Engineer: What surface does the binder cover?

Analyst: It covers a patch of aromatic side chains on the strands of a Chryseobacterium peptidase S24/S26A/S26B/S26C domain-containing protein, along with nearby loops and the N-terminal segment.

Engineer: Here is the target: MILKKAENIYSEIEFFPVKKEGERYYVELHDDIANGFPSPAEDFSGKRISLDEKFLSKPDATFIGKAKGLSNFPFIMPGDYMIIRSDLEATHGDLAVVYISGEGFSAKRIDLDKNCLIPLNKDFPEISIGADEIVEIRGIVKTVFRDITTLDF

And here is the starting minibinder, 76 residues long: MKKVKLKIIDGPYPIYEAEVPEEEAKKIGEEIMEKIKEKAKEAEDPSDIEVEIGGEEYEINYPNKPFYDIEELENQ

Structure prediction before any mutation:
């Protein structure tokens, strides 16, 4: 029997792997520019950030998802990127990436009190978790980021 | 004989799939999961293992909790 790699599941999320390799770029943080403090350049002896270090510290347990559709609008818009941690335990109120048999992957807020999955867009229906339905939590959404240049002002 | 889609889901991606007889699908899925578990136990780095299935090698990231699912075929 030969297994074939499926096309990506594209119901609501397109996934990208995170690689461990590559150069890291560090930039200085300027957190006092707006308030008339001394020049920020005078006091930056150790405040550097790598986005990879901040957001991708566990690459083996991290996925990038590109959001599709409107089920989490306006908090997550089509084209937004999500940083997803597969190693974290889901708790009440988390935004999680879930697999639902027959539907594929989507992001939903977990409500353990009502035993349901809640899209962040109230125009979309909640999904009750029944005994017969396969629902697999695959990761916790930690960060959403957006390329502003995709907006038409 | 009715066939179904067996999916091996390695984290959210990749997904590996085959059409198999409905009556054998659960057995095949469970056998593949056992092979994955055994390979992961042997591996120095379980996040990057290769598992042999039907003479072919498949990349698996075991910490992402691979599982199987069985779906109906659309045009059967």
């Amino acid at each position: 029997m030969i297994l074939k790699k499926a096309e990506n599941i594209y119901s609501e999320i397109e996934f990208f792997p995170v690689k461990k390799e590559g150069e890291r770029y560090y930039v200085e943080l300027h957190d006092d520019i707006a308030n008339g403090f001394p020049s920020p350049a005078e006091d930056f002896s150790g405040k550097r950030i790598s986005l990879d270090e901040k957001f991708l510290s566990k690459p083996d347990a991290t996925f990038i998802g590109k959001a599709k559709g409107l089920s989490n609008f306006p908090f997550i818009m089509p084209g937004d990127y999500m940083i997803i941690r597969s190693d974290l335990e889901a708790t009440h109120g988390d935004l999680a990436v879930v697999y639902i048999s027959g539907e594929g992957f989507s992001a939903k807020r977990i409500d353990l009190d009502k035993n349901c999955l809640i899209p962040l867009n109230k125009d979309f229906p909640e999904i009750s978790i029944g005994a017969d339905e396969i629902v697999e939590i695959r990761g916790i959404v930690k960060t959403v980021f957006r390329d502003i240049t995709t907006l038409d002002f | 004989m009715k066939k179904v889609k067996l999916k091996i889901i390695d984290g959210p991606y990749p997904i590996y799939e085959a059409e198999v007889p409905e009556e054998e699908a659960k057995k095949i899925g469970e056998e593949i999961m056992e092979k994955i578990k055994e390979k992961a136990k042997e591996a120095e780095d379980p996040s990057d293992i290769e598992v042999e299935i039907g003479g072919e090698e498949y990349e698996i990231n075991y910490p992402n909790k691979p599982f199987y699912d069985i779906e109906e075929l659309e045009n059967q």

Analyst: The structures and binding effects are all computed, and would need experiments to confirm them.

Engineer: In the binder's second strand, Glu17 makes a backbone hydrogen bond with target Lys4 and rests against Ala6. What does E17F do?

Analyst: It is predicted to be tolerated, without gain, so the starting design stays. Phenylalanine keeps the backbone bond and lies along target Lys4, Lys5 and Ala6, but that extra contact seems to add little.

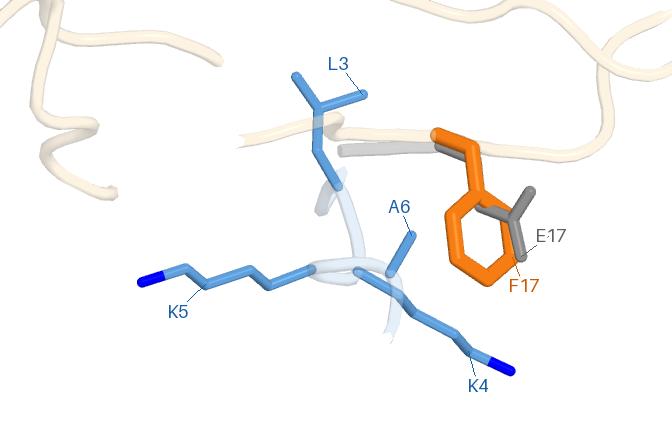
E17F beside target Leu3, Lys4, Lys5 and Ala6, with the old side chain gray, the new one orange and the target blue. Here and below, any dashes link polar atoms that lie close in one sampled model; a bond that most other predictions lack is treated as absent in the text.

Engineer: Tyr13, on the same strand, touches target Phe15. How about Y13F?

Analyst: That is predicted to strengthen binding, and the mutant becomes the current lead. Without its hydroxyl, the ring contacts target Phe15, Phe16 and Pro17. This nonpolar patch probably suits a wholly nonpolar ring.

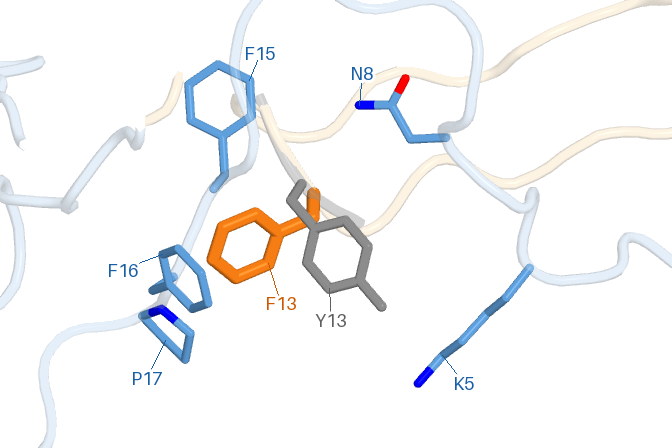
Y13F with target Phe15, Phe16 and Pro17.

Engineer: The binder's loop residue Pro12 sits among target Phe15, Phe63 and Phe105. What happens with P12V?

Analyst: It scores about level with the current lead, and proline stays. Valine keeps those partners, reaches target Arg138 and hydrogen-bonds through its backbone to Tyr10. Binder Ile15 loses its backbone pairing with target Ala6, which may offset the gains.

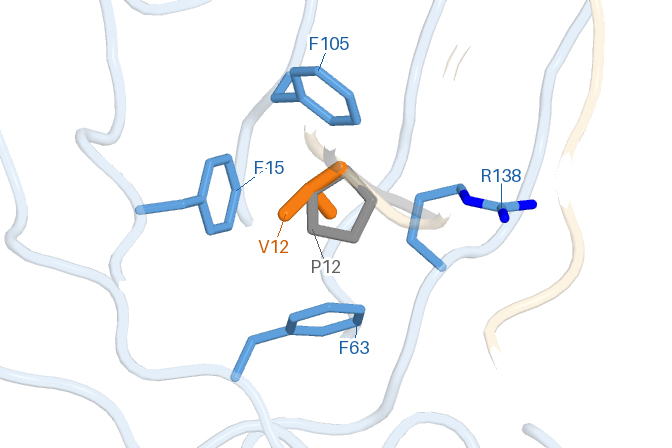
P12V among target Phe15, Phe63, Phe105 and Arg138.

Engineer: And E17S? Binder Glu17 now rests on target Lys4 and Ala6, with its backbone bond intact.

Analyst: Predicted binding hardly changes, so the change is set aside. Serine gives up those contacts and only grazes target Glu7, while contacts form elsewhere with target Ile9. With phenylalanine also tolerated, this position appears permissive.

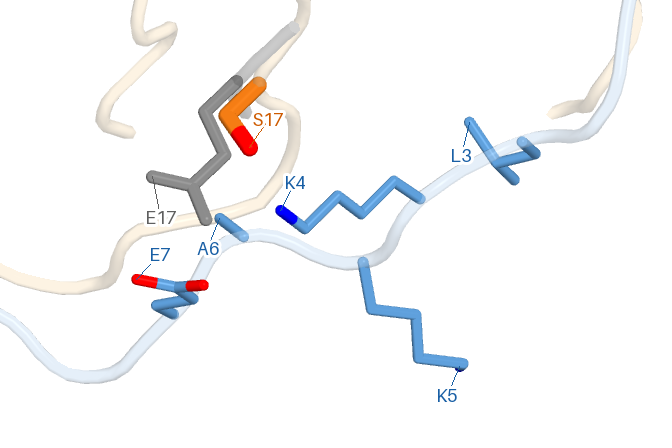
E17S along target Leu3 through Glu7.

Engineer: Glu74, in the binder's tail, has no lasting target contact. What about E74R?

Analyst: It is predicted to be severely damaging, and the mutant cannot be placed reliably on the target. Reversing the charge may disturb the binder's fold or electrostatics, but the contacts offer no explanation.

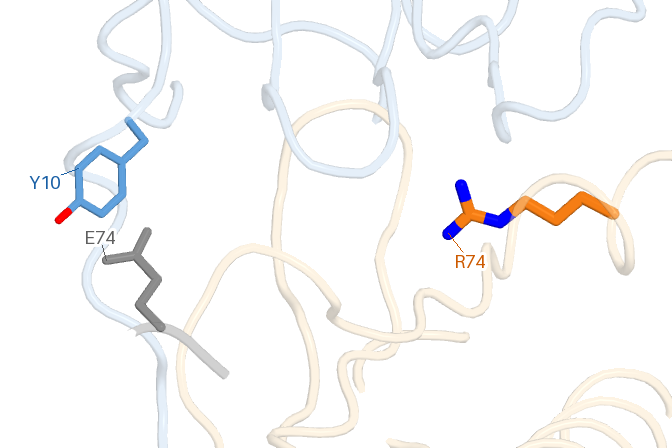
E74R overlaid on the earlier design's pose, near target Tyr10.

Engineer: Pro63, in a binder loop, also lacks a steady partner. How does P63I fare?

Analyst: It scores above the current lead and replaces it. Isoleucine lies against target Asp60 and Ala61. That added surface plausibly outweighs a few contacts lost along the target's N-terminal segment.

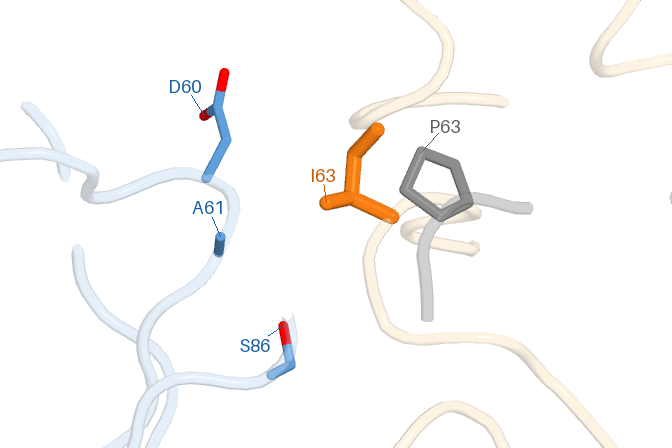
P63I with target Asp60, Ala61 and Ser86.

Engineer: Nearby, binder Asn61 hydrogen-bonds to the backbone of target Asp60. What does N61D do?

Analyst: The change is predicted to weaken binding. The bond disappears, as does one from binder Ser47 to target Asp60. Aspartate lacks the amide's hydrogen-bond donor and brings a negative charge near an acidic residue, and either could account for the loss.

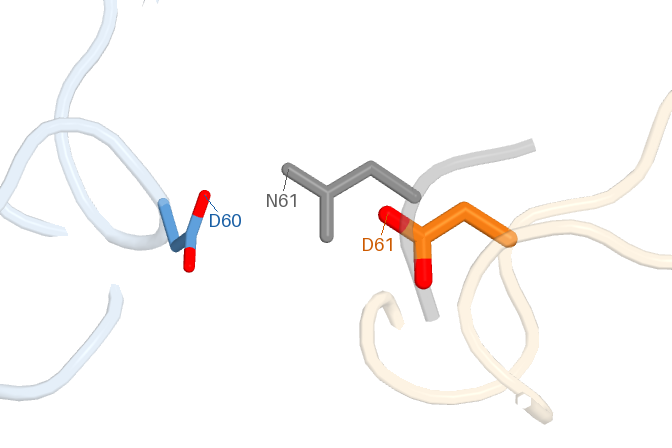
N61D beside target Asp60.

Engineer: Lys7, in the binder's first strand, hydrogen-bonds to target Tyr99. What about K7F?

Analyst: It is predicted to be advantageous, and joins Y13F and P63I in the current lead. The ring trades that bond for contact with target Ala6 and Ile9. Covering nonpolar surface may be worth more than a hydrogen bond from a flexible lysine.

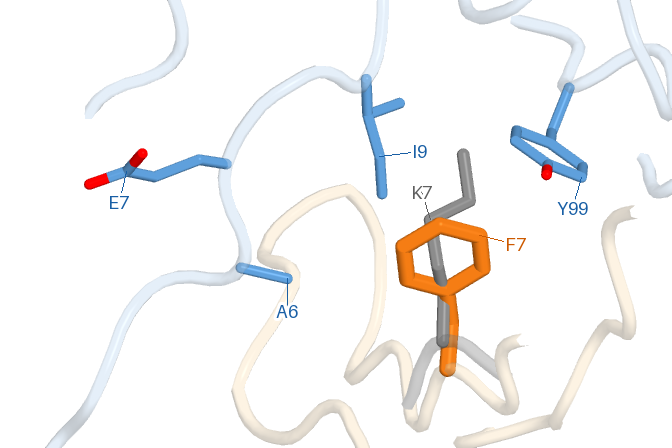
K7F with target Ala6, Ile9 and Tyr99.

Engineer: Binder Pro12 still meets target Phe15, Phe63 and Phe105. What comes of P12F?

Analyst: This mutant scores below the current lead. The ring keeps those partners and adds target Ile84, Val97 and Arg138, but binder Ser47 loses its bond to target Asp60, and binder Ile63 leaves target Ala61. Making room for the ring may unsettle that neighboring site.

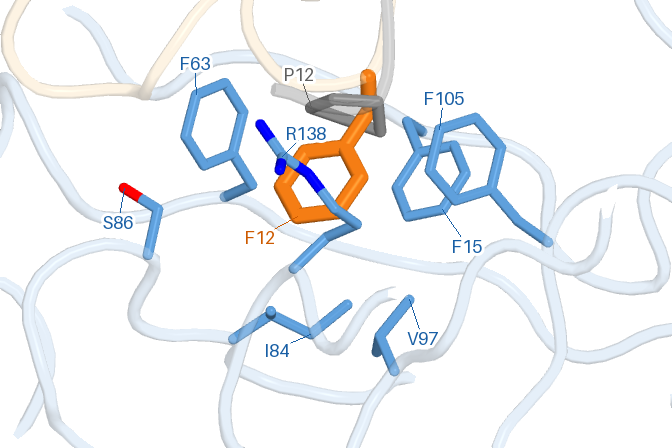
P12F among target Phe15, Phe63, Ile84, Val97, Phe105 and Arg138.

Engineer: Leu73, in the binder's tail, makes no consistent contact with the target. What about L73I?

Analyst: It is predicted to strengthen binding and is carried forward. Isoleucine has no steady partner either, but the pose shifts. Binder Ile9 moves from target Tyr99 to Phe105, and the backbone of binder Pro12 bonds to target Tyr10. The benefit looks indirect, and its cause is uncertain.

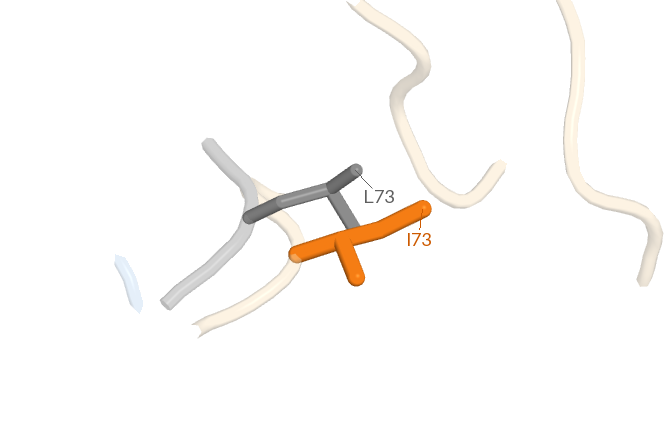
L73I, with no target residue close enough to be drawn.

Engineer: Pro14, in the binder's second strand, just brushes target Tyr10. How does P14L compare?

Analyst: It scores below the current lead. Leucine reaches target Ala6 and Ile9, but the binder moves, and its Ile9 and Pro12 lose their new links to target Phe105 and Tyr10. The local gain may come at the expense of the overall fit.

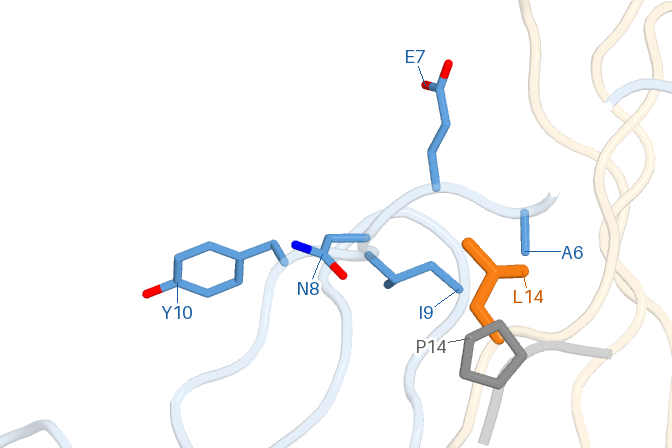
P14L along target Ala6 through Tyr10.

Engineer: Phe67, in the binder's fifth strand, lies against target Tyr99 and Arg138. And F67L?

Analyst: That is predicted to weaken binding greatly. In a shifted pose, leucine touches target Glu136 and Arg138 but misses Tyr99. A flat aromatic ring probably spans the tyrosine and arginine in a way that a branched side chain cannot.

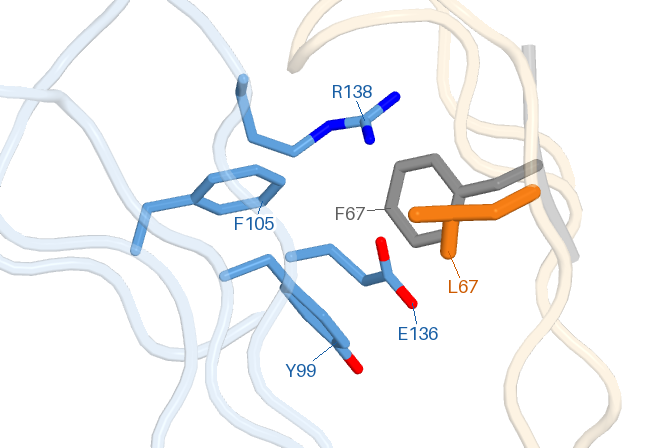
F67L with target Tyr99, Phe105, Glu136 and Arg138.

Engineer: In the current lead, binder Phe7 now leans on target Tyr99. What does F7I do?

Analyst: The mutant scores far below the current lead. Isoleucine contacts target Ile9 instead, the pose shifts, and binder Phe13 loses target Phe63. Being nonpolar is apparently not enough here, since the ring is favored over both lysine and isoleucine.

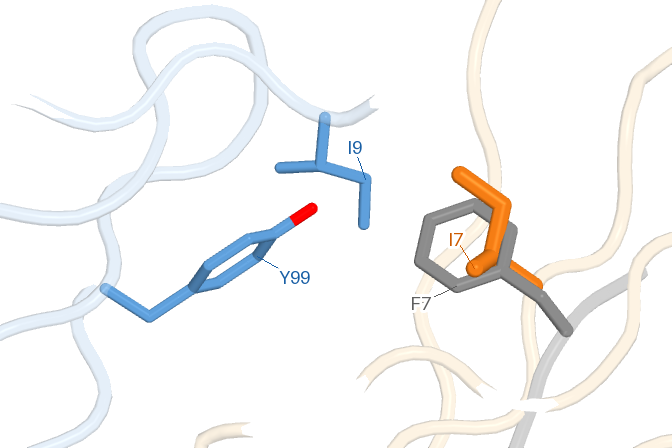
F7I with target Ile9 and Tyr99.

Engineer: Binder Glu74 now rests against target Lys5 and forms a salt bridge with it. How does E74R fare in this setting?

Analyst: Again it is predicted to be severely damaging. Arginine holds no steady contact, and the binder shifts. Repulsion from target Lys5 is plausible, but can be only part of the story, because the same change also scores poorly in a design without that bridge.

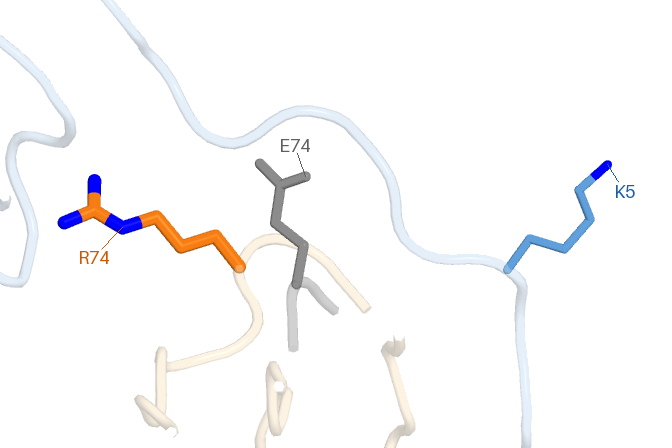
E74R beside target Lys5.

Engineer: Gly11, in a binder loop, lightly touches target Phe105 and Arg138. What about G11I?

Analyst: It is predicted to weaken binding sharply. Isoleucine meets target Phe15, Phe63, Phe105 and Arg138, but as the pose moves, binder Pro12 loses target Phe105, and binder Phe13 loses target Phe15 and Phe16. The new side chain seems to displace its own neighbors, and the loop may also need glycine's flexibility.

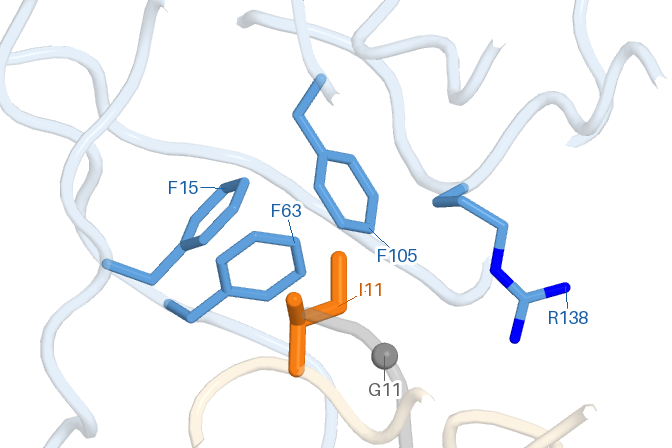
G11I among target Phe15, Phe63, Phe105 and Arg138.

Engineer: Glu22, in the binder's helix, contacts target Leu3. What happens with E22I?

Analyst: The change is predicted to be damaging. Although leucine might seem a natural partner, isoleucine makes no lasting contact, and the pose shifts. Glutamate's longer reach or greater liking for helices may matter.

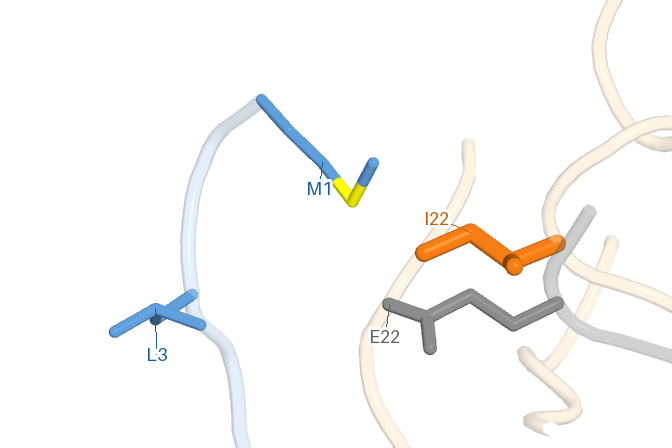
E22I near target Met1 and Leu3.

Engineer: Back at binder Glu74, paired with target Lys5, what does E74W do?

Analyst: It scores far below the current lead, with no dependable bound arrangement. Taken with arginine, this suggests that the tail needs its negative charge or cannot accept a larger side chain.

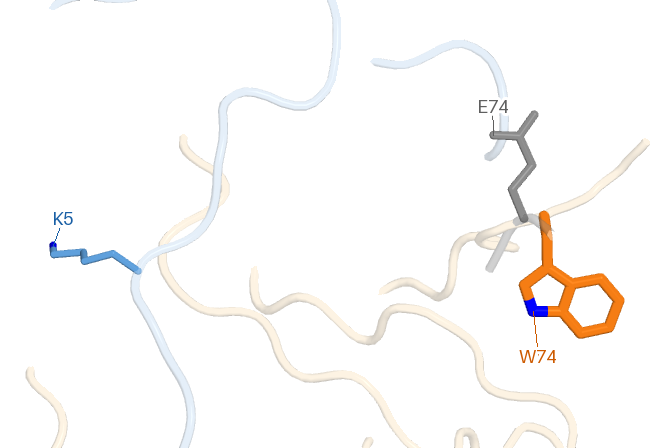
E74W near target Lys5.

Engineer: And P14W, where the binder's proline skims target Tyr10?

Analyst: That is predicted to be highly damaging. Tryptophan finds no stable partner, the pose shifts, and binder Pro12 loses its bond to target Tyr10. Leucine costs the same bond, so proline's rigid backbone may help position the adjoining loop.

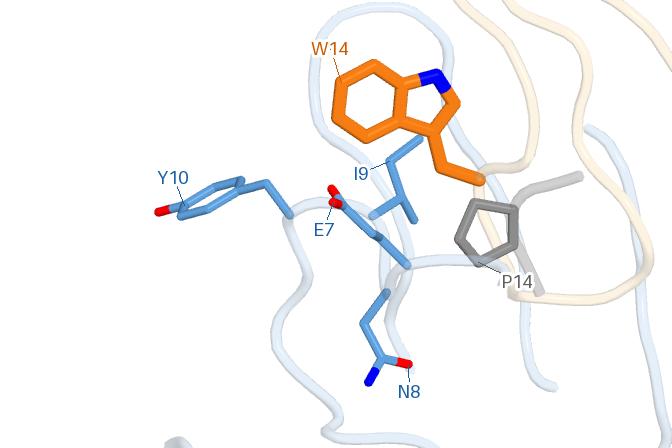
P14W along target Glu7 through Tyr10.

Engineer: Binder Pro12 has that backbone bond as well as its contacts with target Phe15, Phe63 and Phe105. What about P12W?

Analyst: It is predicted to weaken binding greatly. Tryptophan touches those phenylalanines plus target Val97 and Arg138, but the binder adopts a different pose without the Tyr10 bond. With valine tolerated and both aromatic rings unfavorable, the site appears to have a size limit.

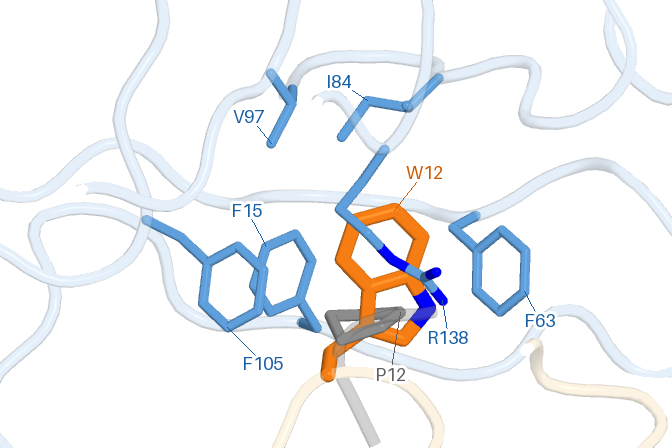
P12W among target Phe15, Phe63, Val97, Phe105 and Arg138.

Engineer: Which design comes out best overall?

Analyst: The one carrying Y13F, P63I, K7F and L73I. It scores far above the start, and its interface is predicted with confidence.

Its sequence is: MKKVKLFIIDGPFPIYEAEVPEEEAKKIGEEIMEKIKEKAKEAEDPSDIEVEIGGEEYEINYINKPFYDIEEIENQ

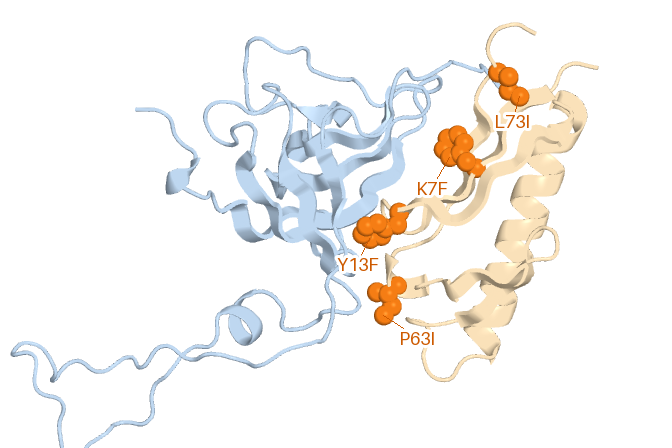
The final complex, with the target pale blue, the binder pale orange and the side chains that differ from the start shown as orange spheres.

Engineer: So what does this target want from a binder?

Analyst: The predictions favor a compact loop against target Phe15, Phe63 and Phe105. On the binder, that means glycine at 11, a small nonpolar residue such as proline at 12, phenylalanine at 13 and proline at 14. They also favor aromatic rings at binder positions 7 and 67 against target Tyr99, with Phe67 reaching target Arg138 too.

At the target's Asp60 and Ala61 loop, they favor isoleucine at binder position 63 and a neutral hydrogen-bonding side chain at 61. Elsewhere on the binder, they prefer Glu22 by target Leu3, Glu74 by target Lys5, and Ile73, whose role seems indirect. Binder Asn64 bonds to target Ser86, and binder Asp69 to target Tyr99 and Ser101, though no mutant tests their importance.

The predictions argue against bulky side chains at binder positions 11, 12 and 14, an acid at 61, losing the rings at 7 or 67, and arginine or tryptophan at 74. A side chain that touches more of the target can still lower predicted binding, particularly when the rest of the interface has to move around it.